# Designing a minibinder against a Brevibacterium WXG100 protein

The target is a WXG100 family type VII secretion target from Brevibacterium.

Target sequence: MDTSFEIAIKEWMHIADTLRTHGHQTSNLQGVAWHSISADAFKRDVEARATDFHTAASLAERVSHALAVHGQAVEAVSKVVLGR

Starting binder: SFFSDLLRQAAKGGSPGIAAAILAFVKSRIQSADDDDDDDDDDDDLEELIEVIREAFADNPELSELLIKSVKQIFIAFKALKRLLKPAAEQ

Predicted starting complex, target first:
Amino acid sequence: MDTSFEIAIKEWMHIADTLRTHGHQTSNLQGVAWHSISADAFKRDVEARATDFHTAASLAERVSHALAVHGQAVEAVSKVVLGR
Amino acid sequence: SFFSDLLRQAAKGGSPGIAAAILAFVKSRIQSADDDDDDDDDDDDLEELIEVIREAFADNPELSELLIKSVKQIFIAFKALKRLLKPAAEQ
């Protein structure tokens, strides 16, 4: 019974969603940017930064899943040790 | 430092306490992305968090590595965005 793991699992999924939102908002900077050729380097850099957030979101989601597995393993060991 | 003391206090709660402390660190990095504070102190805090993660999740190396990668990527993402938006401030 470890509510800290349950809270962490949920909060890491929320972090993943927040990072995805930041990635979309970063991509939107391209949509308000100039449509000139001189702005192409800026748009590519903005796209790279949006990709960084999506990578972070994918990793955060993987953390949430791994925490769930880890918490189940810790609980199973506790049951054996405590004679349950 | 204050942050390192907070992490050590959370570590007394074991893996669940460290998971909560990692969340607090991540949230503070998201919130402080616009801050002009000393970036070198942020790097030291990140390295300290990494050491704590390795210690707290030593029994699950895959989770430990994944947590470290995730925290680093979040830090990198916000730091790189800050540079994109404030190039003149880094003279």

Every structure and binding outcome here is predicted, and none has been measured.

## P16K, S70A and I76K

Should this mutant be considered a predicted downgrade from the starting binder? No, a large upgrade. In binder helix 4, A70 keeps serine's contacts with target W12 and L59, probably benefiting from shedding a hydroxyl in greasy surroundings, while K76 grazes target D52. In helix 2, K16 retains only target S4 of proline's partners, but binder A19 and F57 now reach target F5. No swap can be credited alone, and all carry forward as the parent sequence.

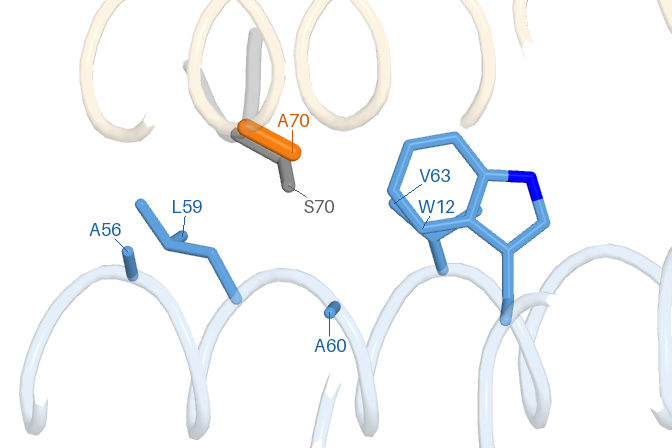
S70A beside target W12, L59 and V63, with the old side chain gray, the new one orange and target residues blue. Only one of the repeated predictions is pictured each time, with dashes for its possible hydrogen bonds; the text follows the consensus of the predictions, so the two can differ.

## L23Y, L67T and A88I

Do these swaps enhance predicted binding? No, they reduce it. In helix 2, the bulkier Y23 leaves target A8, E11 and W12 for I15 and a hydrogen bond to H14. In helix 4, the shorter T67 loses target V63. I88 finds new contacts with target W34, I37 and F42, which apparently cannot compensate.

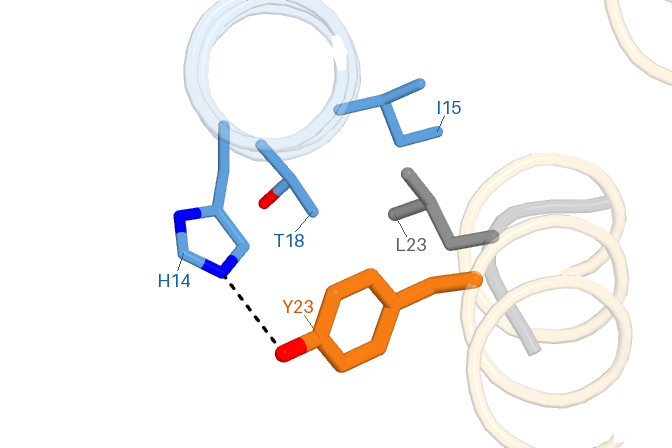
L23Y near target H14, I15 and T18, with the old binder laid onto the new pose.

## K27R, S28K and A80G

Hypothetically, would these swaps make the modelled binding worse or better? Worse. Arginine keeps the charge at helix 2 position 27 but loses the salt bridge to target E11, and position 28 remains off the interface. G80 barely reaches target R49, and glycine may loosen helix 4. Binder K76 gains a salt bridge to target D52 without rescuing the mutant.

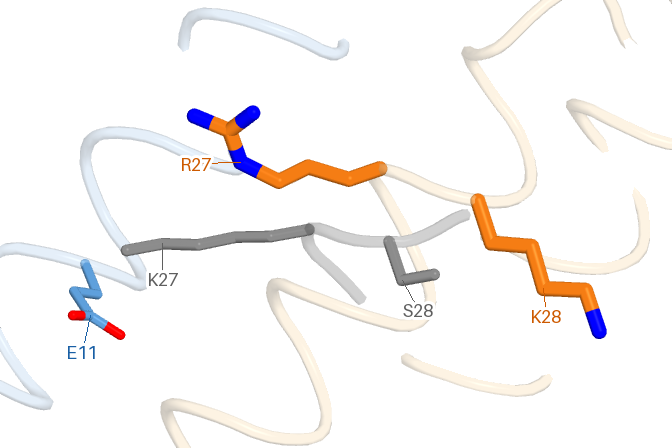
K27R and S28K, shown with target E11.

## S15K, L67M and F78L

What is the predicted binding consequence of this mutant? Reduced binding. K15, in helix 2, rests more firmly against target F5, and M67 preserves leucine's contacts with target W12 and V63. The clearest loss is in helix 4, where L78 still meets target F53 but not L19 or H22, suggesting that phenylalanine's ring is needed to span them.

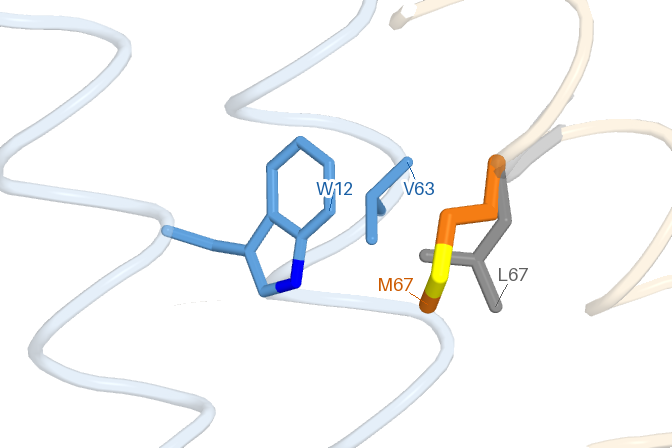
L67M beside target W12 and V63.

## S15I, K27R and L63N

Should this be considered a gain-of-binding mutant in the prediction? No, it loses a great deal. Binder L63, in helix 4, lies against target A66, L67 and H70, whereas polar asparagine only brushes A66. R27 again forfeits the bridge to target E11. Those losses likely outweigh the new contact between binder I15 and target L67.

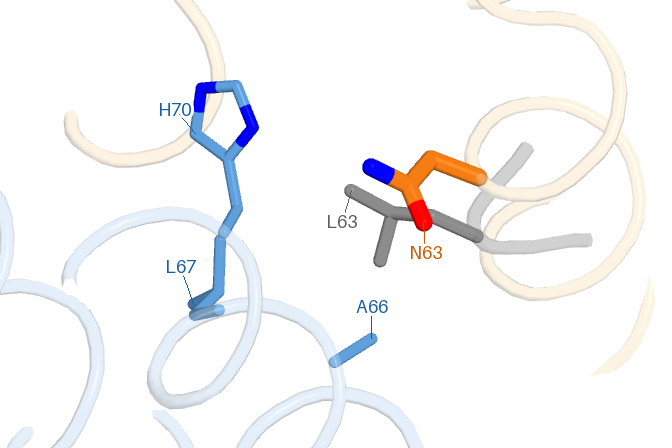
L63N near target A66, L67 and H70.

## F57V, L66Q and F78L

Are these swaps expected to let the binder engage the target more strongly? No, far less strongly. V57, in helix 3, no longer reaches target F5. In helix 4, polar Q66 only skims target R62 and V63, and L78 again gives up target L19 and H22. Each swap thins the nonpolar interface, a plausible cause of the drop.

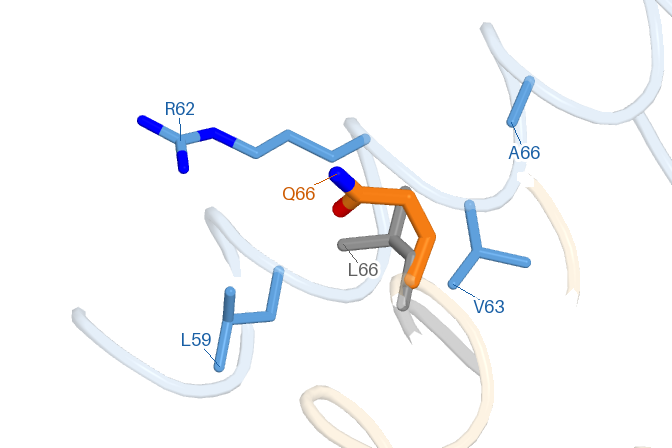
L66Q near target R62 and V63.

## K27N, A70F and Q73L

Is this mutant a predicted downgrade from the parent sequence? Yes, a large one. F70 adds target L19, A56 and A60 to alanine's partners, but binder I74 loses target W12, so the ring may be wedging the helices apart. L73, also in helix 4, cannot make glutamine's hydrogen bond to the backbone of target D52. Neutral N27 loses the bridge to target E11.

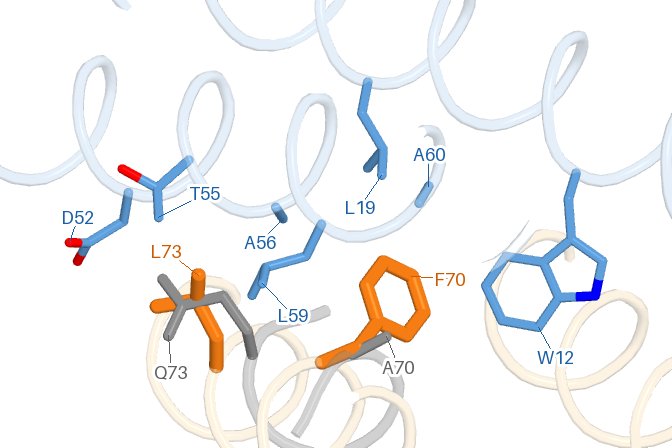
A70F and Q73L among target W12, L19, D52, A56 and L59.

## D5R, L67Q and A70S

Does this mutant enhance computed binding? No, it reduces it sharply, and no reliable binding arrangement emerges. Binder D5, in helix 1, has no lasting target contact in the parent sequence, whereas binder L67 and A70 both cover target W12. Placing polar groups against that ring is the likelier problem, although there are no new contacts to confirm it.

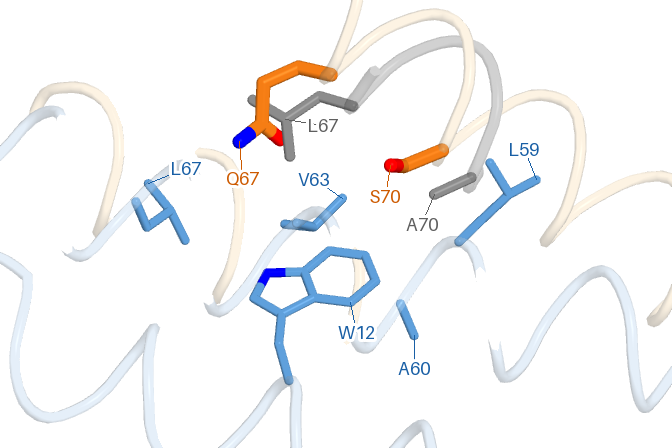
A70S and L67Q near target W12, L59 and V63, with the mutant laid onto the parent sequence's pose.

## L63I, L66N and L81V

Would these helix 4 swaps make predicted binding worse or better? Much worse. N66 loses target R62, yet I63 keeps target A66, L67 and H70, and V81 keeps target F53. Helix 2 also loses touch with target F5, A8 and I15. The local contacts explain little, though all three new residues favor helices less than leucine does.

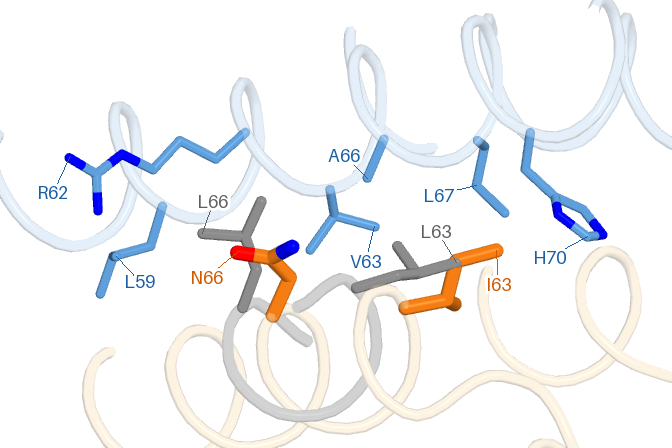
L63I and L66N facing target R62, V63, A66, L67 and H70.

## N60D, L63V and L84R

How does this mutant affect modelled binding? It greatly reduces it. D60, in a loop, keeps the hydrogen bond to target H70, but the smaller V63 loses target L67. In helix 4, R84 trades leucine's packing on target F42, V46 and R49 for a salt bridge to D45. It also sits near the positive target R49, so the exchange is probably a poor one.

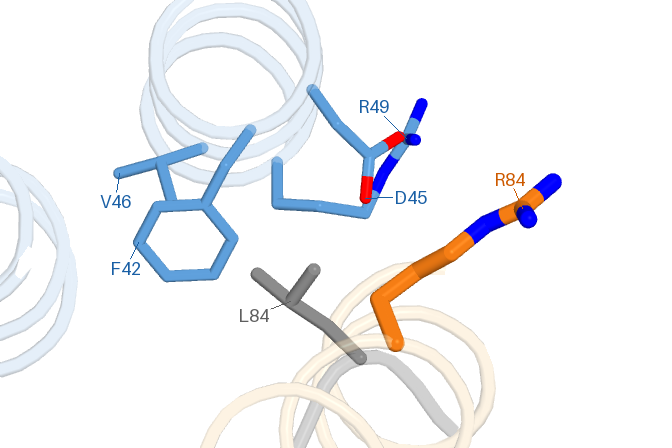
L84R near target F42, D45, V46 and R49.

## K16H, I30D and K76Y

Is this a predicted gain-of-binding mutant? No, it loses binding. H16 moves from target S4 to I7 and hydrogen-bonds to E11. D30, previously a glancing contact in helix 2, hydrogen-bonds to target H22, and Y76 leans on target D52. Meanwhile binder L23 slips off target A8 and W12, suggesting that the new bonds come at the expense of helix 2's fit.

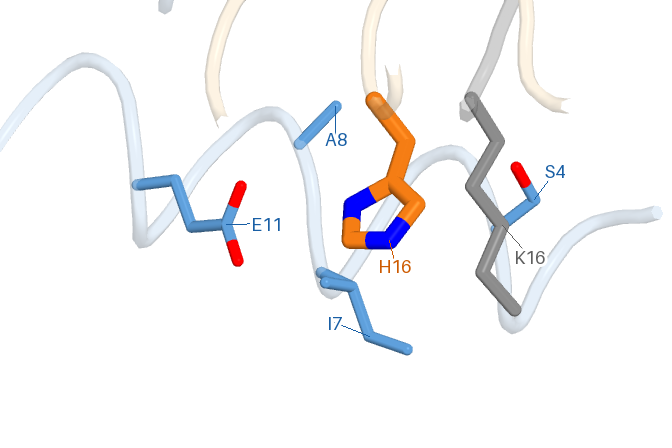
K16H near target S4, I7 and E11, with the old binder laid onto the new pose.

## S15V, K27Q and L63E

Will the binder engage the target more strongly in the model with these swaps? No, much less strongly. V15 picks up target A8, but uncharged Q27 loses target E11. E63 hydrogen-bonds to target H70 while binder N60 stops doing so, and it abandons target A66 and L67. A carboxylate seems a poor substitute for leucine on this largely nonpolar patch.

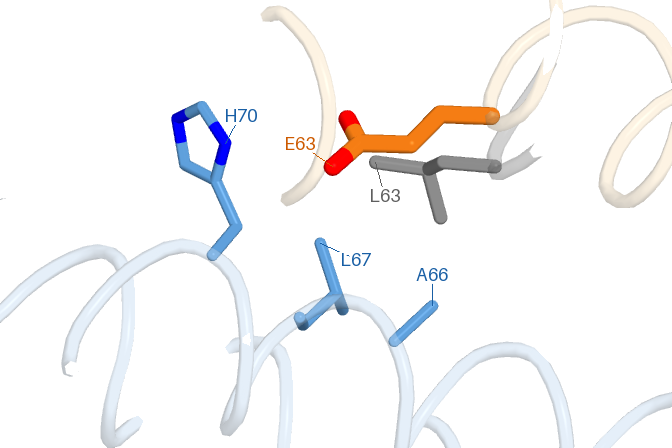
L63E near target A66, L67 and H70.

## L23V, L67N and I74A

Should we count this mutant as a predicted downgrade? Yes, a downgrade. V23 keeps leucine's contacts with target A8, E11 and W12. In helix 4, however, both N67 and A74 lose target W12, retaining only V63 and L19 respectively. Uncovering the tryptophan is the likely cost.

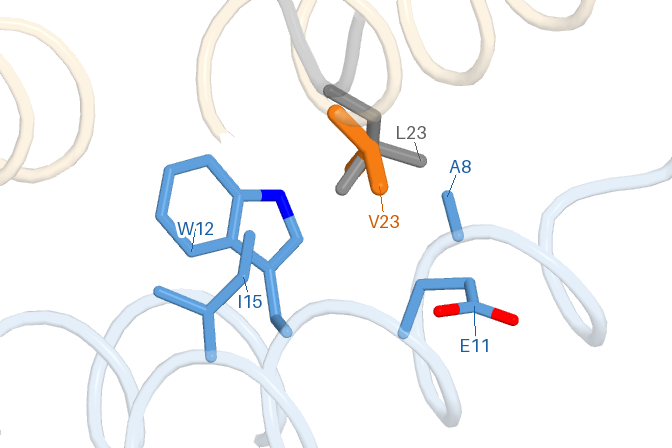
L23V beside target A8, E11 and W12.

## A19G, L23V and A80W

Do these swaps strengthen the predicted binding? No, they weaken it greatly. In helix 2, G19 has no side chain to offer target F5, and V23 this time loses target A8. W80 extends beyond target R49 to T26 and D45, but binder L84 loses target V46 and R49, possibly crowded out by its large neighbor.

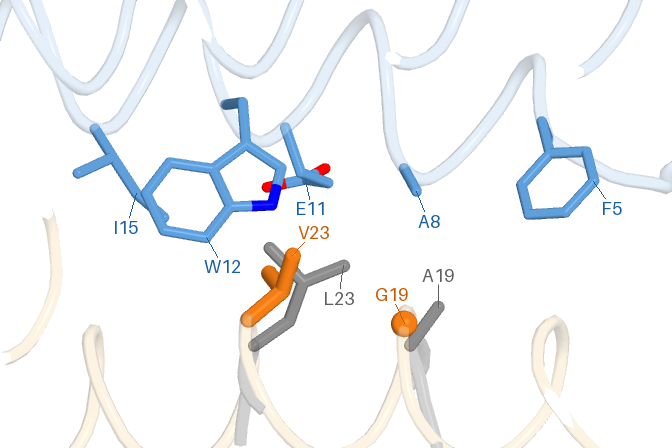
L23V and A19G facing target F5, A8, E11 and W12.

## L66P, L67F and L81K

Would the binder be expected to bind worse or better with these swaps? Far worse. P66 shifts from target R62 toward A66, and proline, lacking a backbone NH, probably distorts helix 4. F67 adds target L67 to leucine's partners. K81 hydrogen-bonds to target H22 but brings a charge up against F53, which may also be costly.

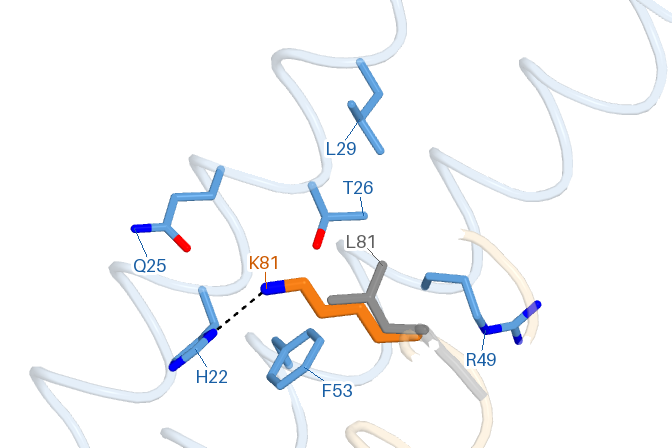
L81K near target H22, R49 and F53.

## I22V, P87E and A88I

What do these swaps mean for computed binding? Enhanced binding. Near the end of helix 4, I88 reaches target F42, which alanine does not. E87 sits near the like-charged target D45, but removing proline may steady the helix. V22, in helix 2, only grazes target W12, where isoleucine packs against it. A88I also appears in an earlier, poorer mutant, so it cannot simply take the credit. All three swaps join the parent sequence.

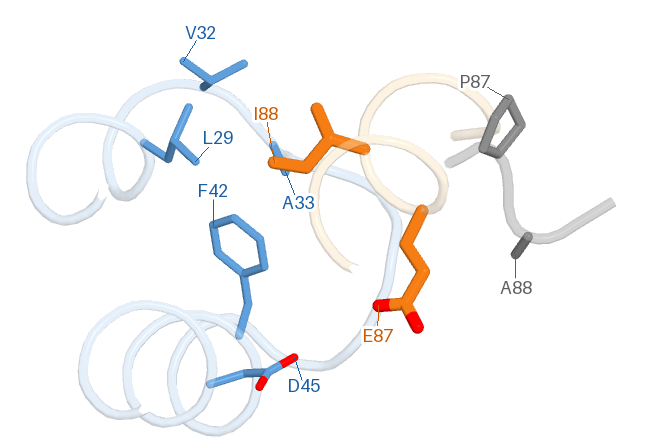
A88I and P87E near target F42 and D45, with the old binder laid onto the new pose.

## V26M, L67F and Q91F

Does this mutant gain binding in the prediction? No, it loses heavily. M26, in helix 2, keeps target I15, while F91 at the binder's tip drops glutamine's faint contacts with the target's W34 to S36 loop. F67 again adds target L67, and again binder A19 and F57 lose target F5. The ring may crowd its neighbors, though other mutants lose these contacts too.

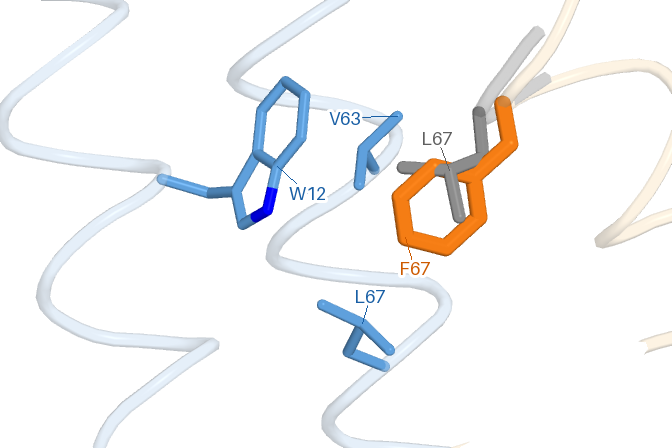
L67F beside target W12, V63 and L67.

## F57Y, A77M and F78R

Will these swaps give stronger predicted engagement? No, weaker. Y57's added hydroxyl accompanies a looser fit against target F5 and H70. In helix 4, M77 adds target A56 to D52 and F53, but R78 loses target L19, H22 and F53 entirely. A charged side chain probably cannot settle where the phenyl ring sits.

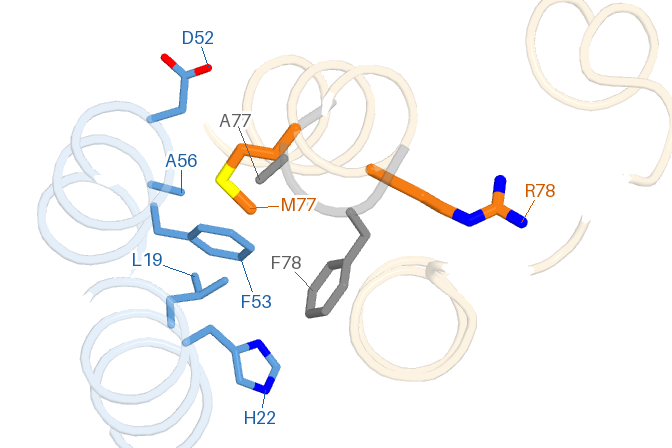
A77M and F78R near target L19, H22, F53 and A56.

## What the target wants from a binder

The best design carries P16K, I22V, S70A, I76K, P87E and A88I. It has a confidently modelled interface and is predicted to bind far better than the starting binder.

Final binder: SFFSDLLRQAAKGGSKGIAAAVLAFVKSRIQSADDDDDDDDDDDDLEELIEVIREAFADNPELSELLIKAVKQIFKAFKALKRLLKEIAEQ

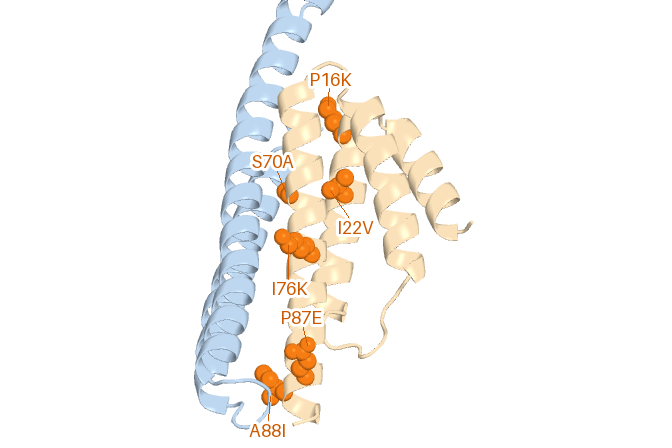
The final complex, with the target pale blue, the binder pale orange and side chains that differ from the start as orange spheres.

Because swaps always come in groups, each preference is an inference. The predictions favor a continuous nonpolar face on binder helix 4. Leucines at 63, 66 and 67 cover the target's R62 to H70 stretch, and binder L67, a small A70 and I74 surround target W12. Binder F78 spans target L19, H22 and F53, with A77 and L81 also on F53. Binder L84 meets target V46 and R49, and I88 reaches target F42.

From helices 2 and 3, the predictions favor A19 and F57 against target F5, and L23 against target A8, E11 and W12. The polar anchors worth keeping are binder K27 to target E11, binder N60 to target H70, and binder Q73 to the backbone of target D52.

They disfavor polar or charged replacements on the nonpolar face, aromatic bulk at binder positions 23, 67, 70 and 80, and glycine or proline within the contacting helices. New hydrogen bonds and salt bridges do not appear to repay lost hydrophobic packing.